# Nanobody recognition of Cas2

The target is the CRISPR-associated endoribonuclease Cas2 from Eubacteriales, or possibly one domain of it. The site is a largely hydrophobic face of β-strands, including Phe6, Val39 and Leu70, bordered by loops and a short helix.

Target sequence: MRVIVFFDLPVLTESNRREYRTFRKFLIKSGFMMVQESVYCKLAQNSSVADIVVDNIKKNKPPEGLVQVLRVTEKQYNKMDFIVGEIIYVQ

Starting nanobody: QVQLQESGGGLVQAGGSLRLSCAASGSTVANKVITWYRQAPGKQREWVATMFKLNLTFYASSVEGRFTLSRDNAKNTVYLQMNSLKPEDTAVYYCNLVANARQYWGQGTQVTVSS

Structure prediction before any mutation:
Amino acid sequence: MRVIVFFDLPVLTESNRREYRTFRKFLIKSGFMMVQESVYCKLAQNSSVADIVVDNIKKNKPPEGLVQVLRVTEKQYNKMDFIVGEIIYVQ
Amino acid sequence: QVQLQESGGGLVQAGGSLRLSCAASGSTVANKVITWYRQAPGKQREWVATMFKLNLTFYASSVEGRFTLSRDNAKNTVYLQMNSLKPEDTAVYYCNLVANARQYWGQGTQVTVSS
């Protein structure tokens, strides 16, 4: 199964931006891979492992903002749909 | 103030289709996390589908292949296309939007699927 973490954190103050960077680093060090901006995913072998992963996120959540977790099966994850993406070219 | 209004629910025969709408005001739907939930009488609220930024979308296994979540940024509206409906899909459907580090909920729209 996959544990998907997605978040909407404030970035207005320097403290906000520092907490954003800290949480992102925590996710990467914890073995999460970025799916897209503010959406991270980690493989968990089973429900018990997924529970541990979620508990670790709870212990390390930022002081402000919204952090959400969605657990999906490998079948659900493999049926992930991109409806339309936009390609932005930067010169 | 962000407000969400669901519509498009109703009575439909099994095997039929409905399209639910979630119209937003006070926030755009573009590049927001949008989720549909449903709640049948006497049951806990059930996750149905989530659309992330860049339209990355996940569906509950019970609706996979039958439901399609989309958004129309020009109309500031999100749609849940529900095909091959079953009596088990009978519920109040709620739209949820995440903006400004908060969740916003609509009032819900009733979907009833008769056998």

Every structure and binding effect described here is computed rather than measured. Numbering is sequential along each chain, not by an antibody scheme. Mutations are always in the binder, and each variant is compared with the baseline, the best design so far.

## Leu56 to Ser, Phe58 to Met

In CDR2, Leu56 contacts target Gln36 and Met80, while Phe58 lies against target Ile4, Tyr77 and Met80. The mutations yield a binder predicted to grip far less firmly than the baseline. No reliable pose emerges, perhaps because hydrophobic cover over Met80 is reduced.

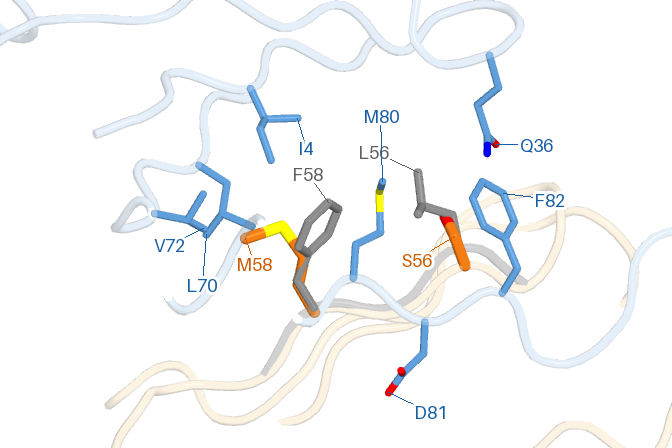
Ser56 and Met58 overlaid on the baseline pose near target Ile4 and Met80, with old side chains gray, new ones orange and target residues blue. These views use one predicted model apiece and draw its polar contacts as dashes; the description keeps to bonds found in a majority of the models.

## Val33 to Phe, Ala101 to Trp

Val33 in CDR1 touches target Phe6. Ala101 in CDR3 touches target Gly65 and hydrogen-bonds through its backbone to Asp8. This form is predicted to perform far better and becomes the baseline.

Phe33 reaches target Phe6, Phe7 and Val39. Trp101 keeps the backbone bond, lies along target Asp8, Leu9, Pro10 and Leu12, and hydrogen-bonds to the Leu9 backbone. The rings probably cover surface that the small residues left exposed, though their shares cannot be separated.

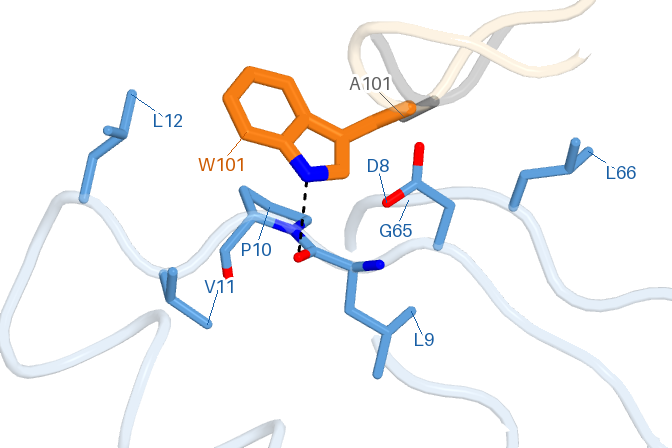
Ala101 to Trp beside target Asp8, Leu9, Pro10 and Leu12.

## Phe33 to Leu, Leu56 to Phe

Phe33 rests on target Phe6, Phe7 and Val39, and Leu56 on Met80. Modelled binding is far weaker than the baseline's, with no dependable pose. Moving a ring from one position to the other conserves composition, so placement appears to matter more than total hydrophobicity.

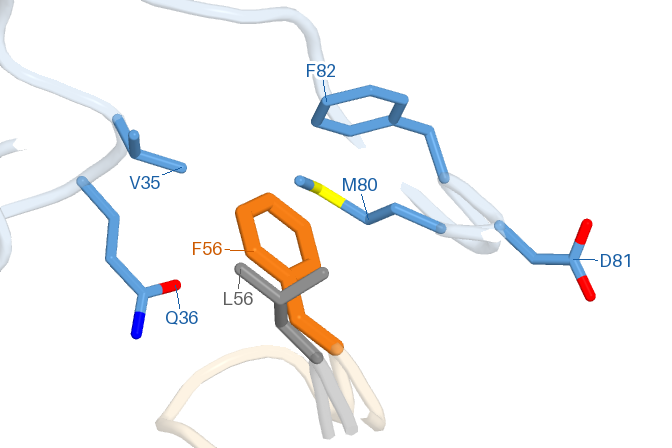
Leu56 to Phe near target Val35, Gln36 and Met80.

## Trp101 to Val, Arg102 to Ile

Trp101 covers the target loop from Asp8 to Leu12, while Arg102 grazes target Leu66. Predicted affinity goes down. Val101 keeps the bond to Asp8 but loses Leu12 and the bond to Leu9, and Ile102 finds no steady partner. The missing indole is the likelier cause.

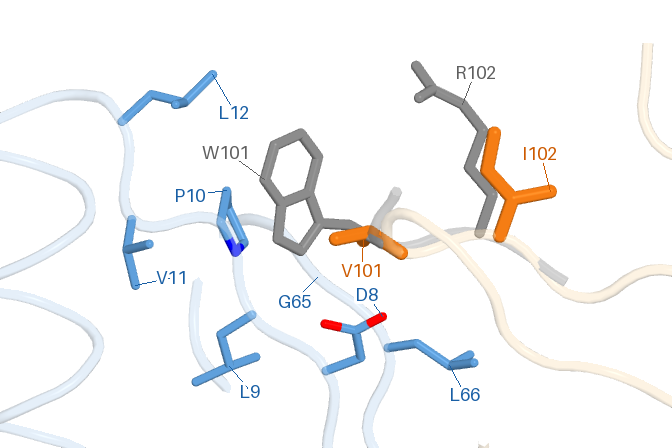
Trp101 to Val and Arg102 to Ile near target Leu9, Leu12 and Leu66.

## Thr50 to Trp, Phe58 to Thr

Thr50 in CDR2 brushes target Phe6, and Phe58 contacts target Ile4, Val72, Tyr77 and Met80. Binding is expected to fall sharply. The pose is uncertain: tryptophan may crowd the strand face, while threonine offers little hydrophobic surface.

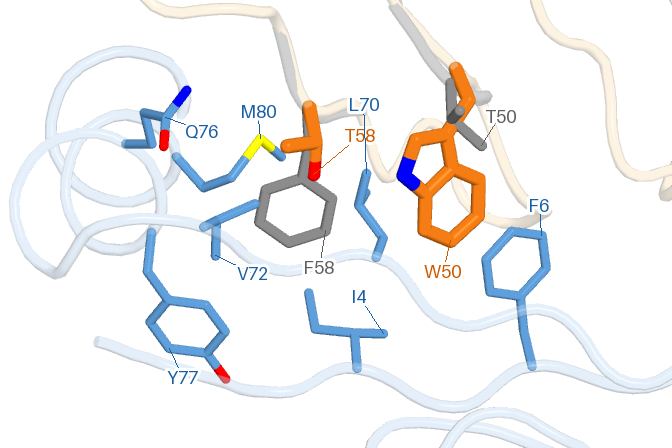
Trp50 and Thr58 overlaid on the baseline pose near target Phe6, Val72 and Met80.

## Phe52 to Gln, Gln103 to Asn

Phe52 in CDR2 sits against target Ile4, Phe6 and Val39, and Gln103 in CDR3 against Leu66. These mutations severely compromise predicted affinity and leave no convincing pose. Burying a polar amide on that hydrophobic patch is plausibly costly, although shortening residue 103 may contribute.

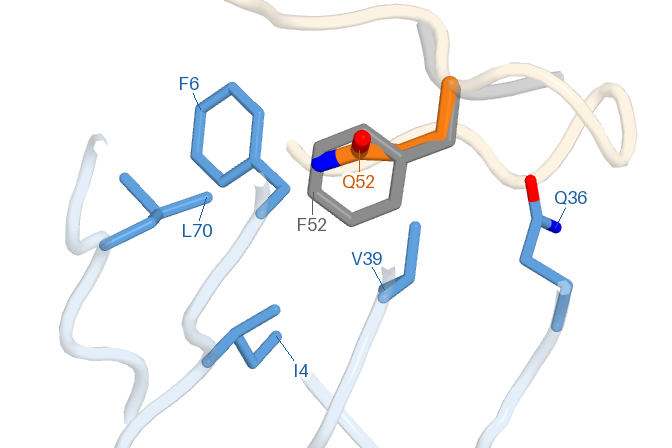
Gln52 overlaid on the baseline pose near target Ile4, Phe6 and Val39.

## Phe58 to Leu, Asn96 to Gln

Phe58 touches target Ile4, Val72, Tyr77 and Met80, whereas Asn96 in CDR3 has no steady partner. The resulting binder is predicted to grip more firmly and becomes the baseline.

Leu58 keeps Met80, which binder Phe52 now also reaches, and Gln96 hydrogen-bonds to target Gln68. The longer amide may bridge a gap that asparagine could not, and leucine may let CDR2 settle differently. Neither is tested alone.

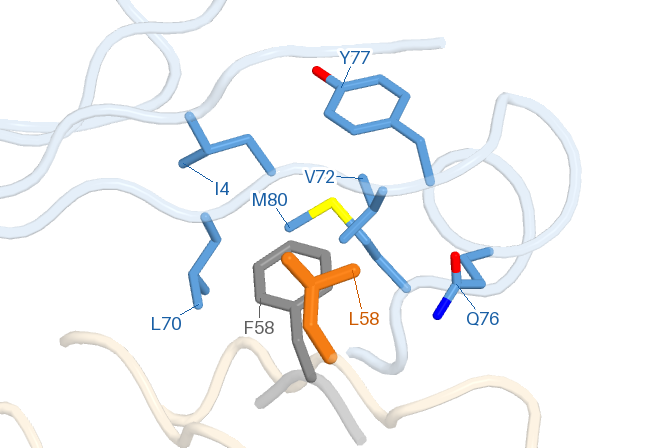
Phe58 to Leu near target Val72, Tyr77 and Met80.

## Leu56 to Tyr, Tyr59 to Phe

Leu56 contacts target Met80, and the backbone of Tyr59 in CDR2 hydrogen-bonds to target Gln76. This form performs worse than the baseline in the prediction. Tyr56 adds target Phe82, Phe59 keeps the backbone bond, and binder Ser61 gains a bond to Gln76. However, Phe33 loses target Phe7, suggesting that the bulkier residue 56 shifts the binder.

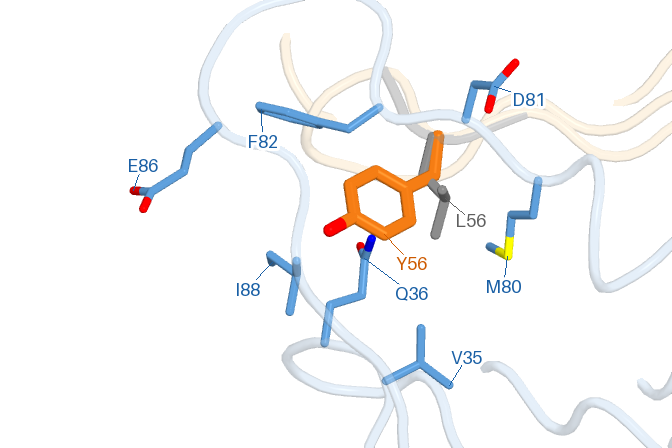
Leu56 to Tyr near target Met80 and Phe82.

## Lys53 to Arg, Tyr59 to Phe, Val98 to Ala

The backbones of Lys53 in CDR2 and Tyr59 bond to target Gln36 and Gln76, respectively. Val98 in CDR3 contacts target Asp8 and Leu66. Computed binding is stronger, and all three mutations join the baseline.

Both backbone bonds persist. Arg53 also lies against Gln36 and hydrogen-bonds to the target Glu37 backbone, binder Ser61 again bonds to Gln76, and Ala98 makes only glancing contact. The far-reaching guanidinium is a plausible source of the gain, though it is not isolated.

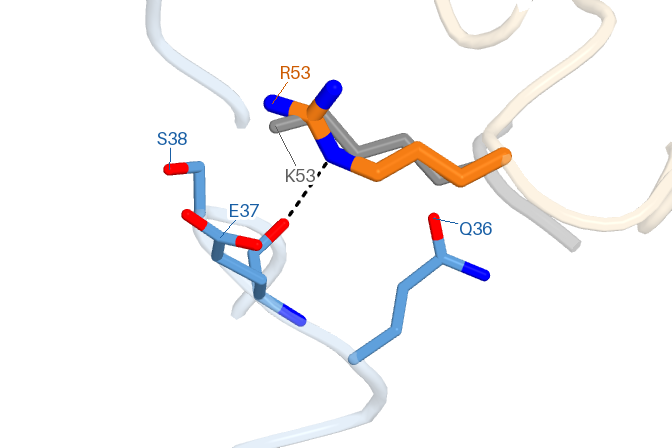
Lys53 to Arg beside target Gln36, Glu37 and Ser38.

## Phe33 to Val, Leu56 to Phe

Phe33 now touches target Phe6, Phe7, Ser38 and Val39, and Leu56 touches Met80 and Asp81. Predicted affinity drops steeply. Val33 retains only Phe6, Phe56 trades Asp81 for Val35, and binder Thr50, Phe52 and Arg53 each lose packing. Again, a ring at 56 seems unable to replace one at 33.

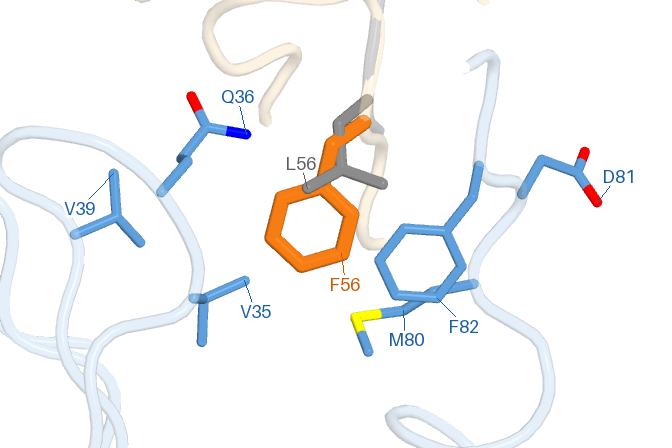
Leu56 to Phe near target Val35, Met80 and Asp81.

## Phe52 to Asp, Arg53 to Glu, Leu56 to Val

Phe52 contacts target Phe6, Val39 and Met80, Arg53 bonds to Gln36 and Glu37, and Leu56 touches Met80 and Asp81. Binding is expected to fall far below the baseline, and no trustworthy pose results. Asp52 would bury a charge among hydrophobic groups, and Glu53 may be repelled by target Glu37.

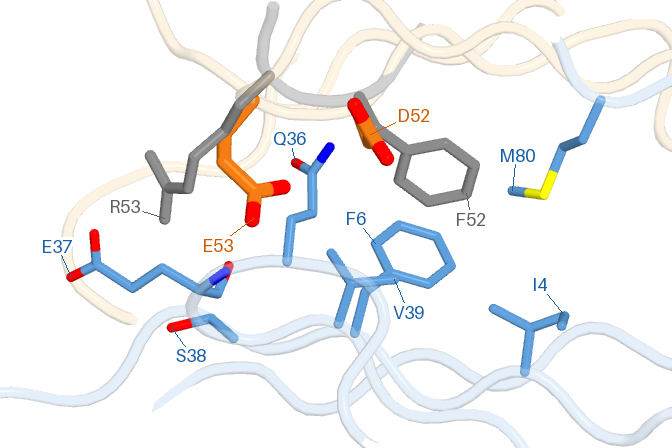
Asp52 and Glu53 overlaid on the baseline pose near target Phe6, Glu37 and Val39.

## Phe52 to Glu, Arg53 to Pro

Phe52 covers target Phe6, Val39 and Met80, next to the bonds from Arg53 to Gln36 and Glu37. Predicted affinity is badly compromised, with no settled pose. Glutamate probably pays a similar burial penalty, and proline lacks both a guanidinium and a backbone NH.

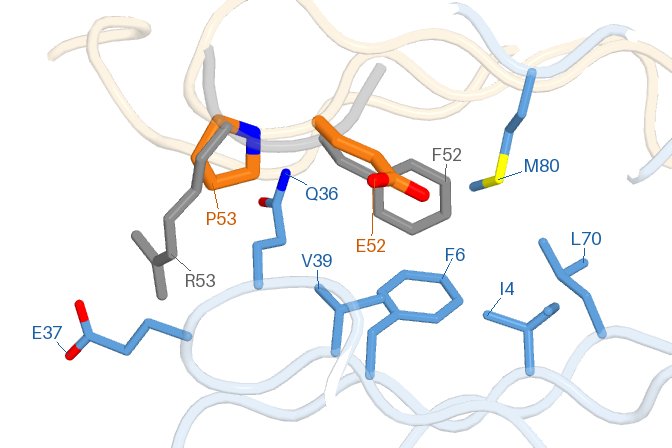
Glu52 and Pro53 overlaid on the baseline pose near target Phe6, Gln36 and Val39.

## Phe33 to Met, Arg53 to Asn, Arg102 to Lys

Phe33 spans target Phe6, Phe7, Ser38 and Val39, Arg53 engages Gln36 and Glu37, and Arg102 skims Leu66. This binder is predicted to grip far less firmly.

Asn53 still bonds to both partners, though without the backbone bond or packing, and Lys102 changes little. Met33 touches only target Phe6 and Gln68, while binder Thr50 and Phe52 lose Phe6. The rigid ring at 33 may help organize this cluster.

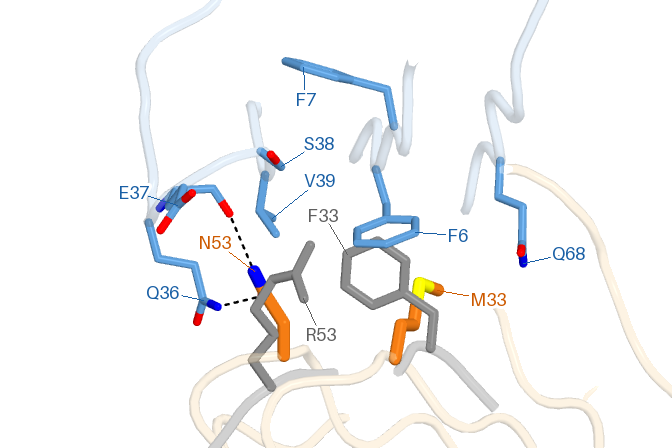
Phe33 to Met and Arg53 to Asn near target Phe6, Gln36 and Glu37.

## Thr50 to Trp, Leu58 to Tyr

Thr50 contacts target Phe6, and Leu58 contacts Val72 and Met80. This form is predicted to perform far worse, and its pose is unresolved. Both Trp50 variants behave this way, consistent with crowding, though each also alters residue 58.

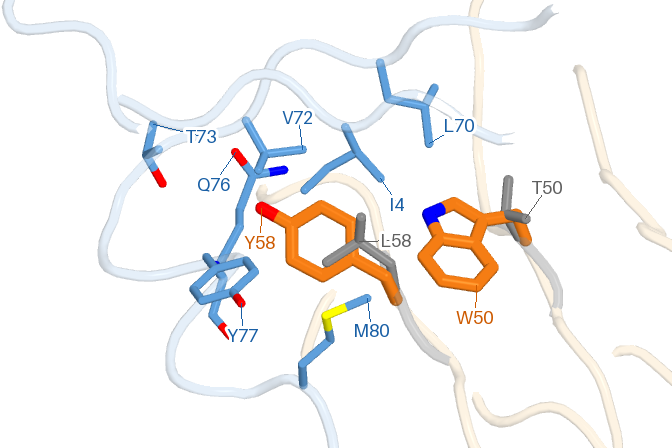
Trp50 and Tyr58 overlaid on the baseline pose near target Leu70, Val72 and Met80.

## Thr50 to Pro, Phe52 to Leu

Both original residues touch target Phe6, and Phe52 extends to Val39 and Met80. Modelled binding is far weaker. Pro50 contacts target Leu70 instead, and Leu52 keeps only Phe6. Leucine seems too small to span the patch, and proline may distort the binder's strand.

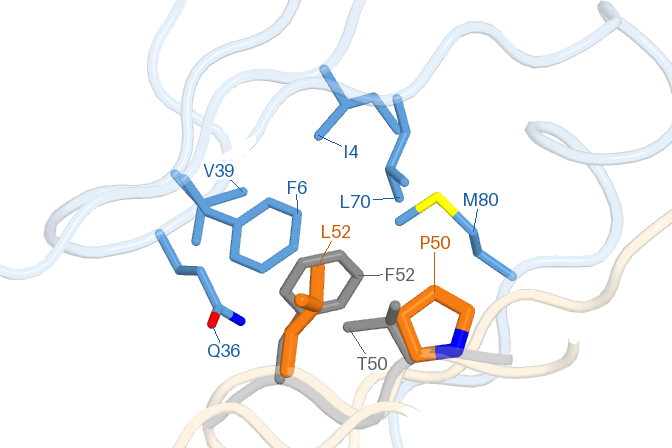
Thr50 to Pro and Phe52 to Leu near target Phe6, Val39 and Leu70.

## Thr50 to Ile, Phe52 to Val, Trp101 to Ser

Thr50 and Phe52 meet over target Phe6, while Trp101 covers the loop from Asp8 to Leu12. Predicted affinity goes down sharply. Ile50 and Val52 reach only Phe6, Ser101 keeps just Pro10 and the bond to Asp8, and binder Arg53 loses target Gln36. Removing both rings probably loosens the whole interface.

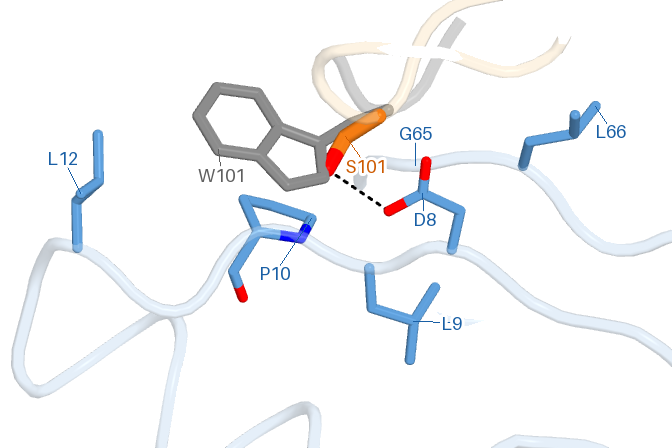
Trp101 to Ser beside target Asp8, Pro10 and Leu12.

## What Cas2 wants from a binder

The best design carries Phe33, Arg53, Leu58, Phe59, Gln96, Ala98 and Trp101. It is predicted to bind far better than the start, with a confidently modelled interface.

Final nanobody: QVQLQESGGGLVQAGGSLRLSCAASGSTVANKFITWYRQAPGKQREWVATMFRLNLTLFASSVEGRFTLSRDNAKNTVYLQMNSLKPEDTAVYYCQLAANWRQYWGQGTQVTVSS

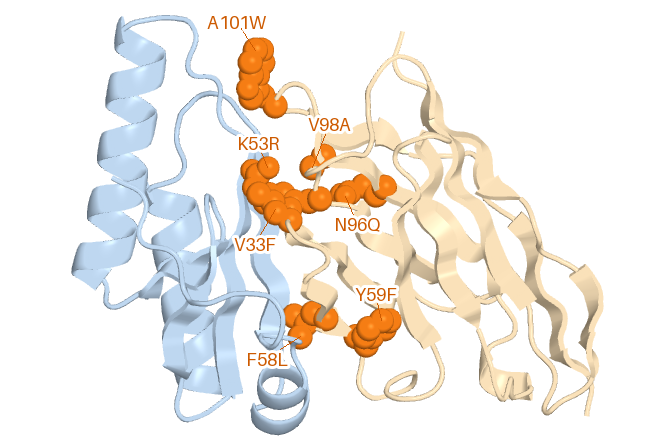
The final complex, with the target pale blue, the binder pale orange and side chains that differ from the start as orange spheres.

The predictions favor phenylalanines at binder positions 33 and 52 over target Phe6 and Val39, tryptophan at 101 along the Asp8 to Leu12 loop, and leucines at 56 and 58 against Met80. Around this core they favor long hydrogen-bonding side chains, with Arg53 reaching the target Glu37 backbone and Gln96 reaching Gln68. The bond from position 59 to target Gln76 uses the backbone and survives with either tyrosine or phenylalanine.

They disfavor shrinking the rings at 33, 52 and 101, polar or acidic residues at 52, aromatics at 56, and replacing Thr50 with tryptophan or proline. Because every variant combines mutations, each single-position preference remains an inference.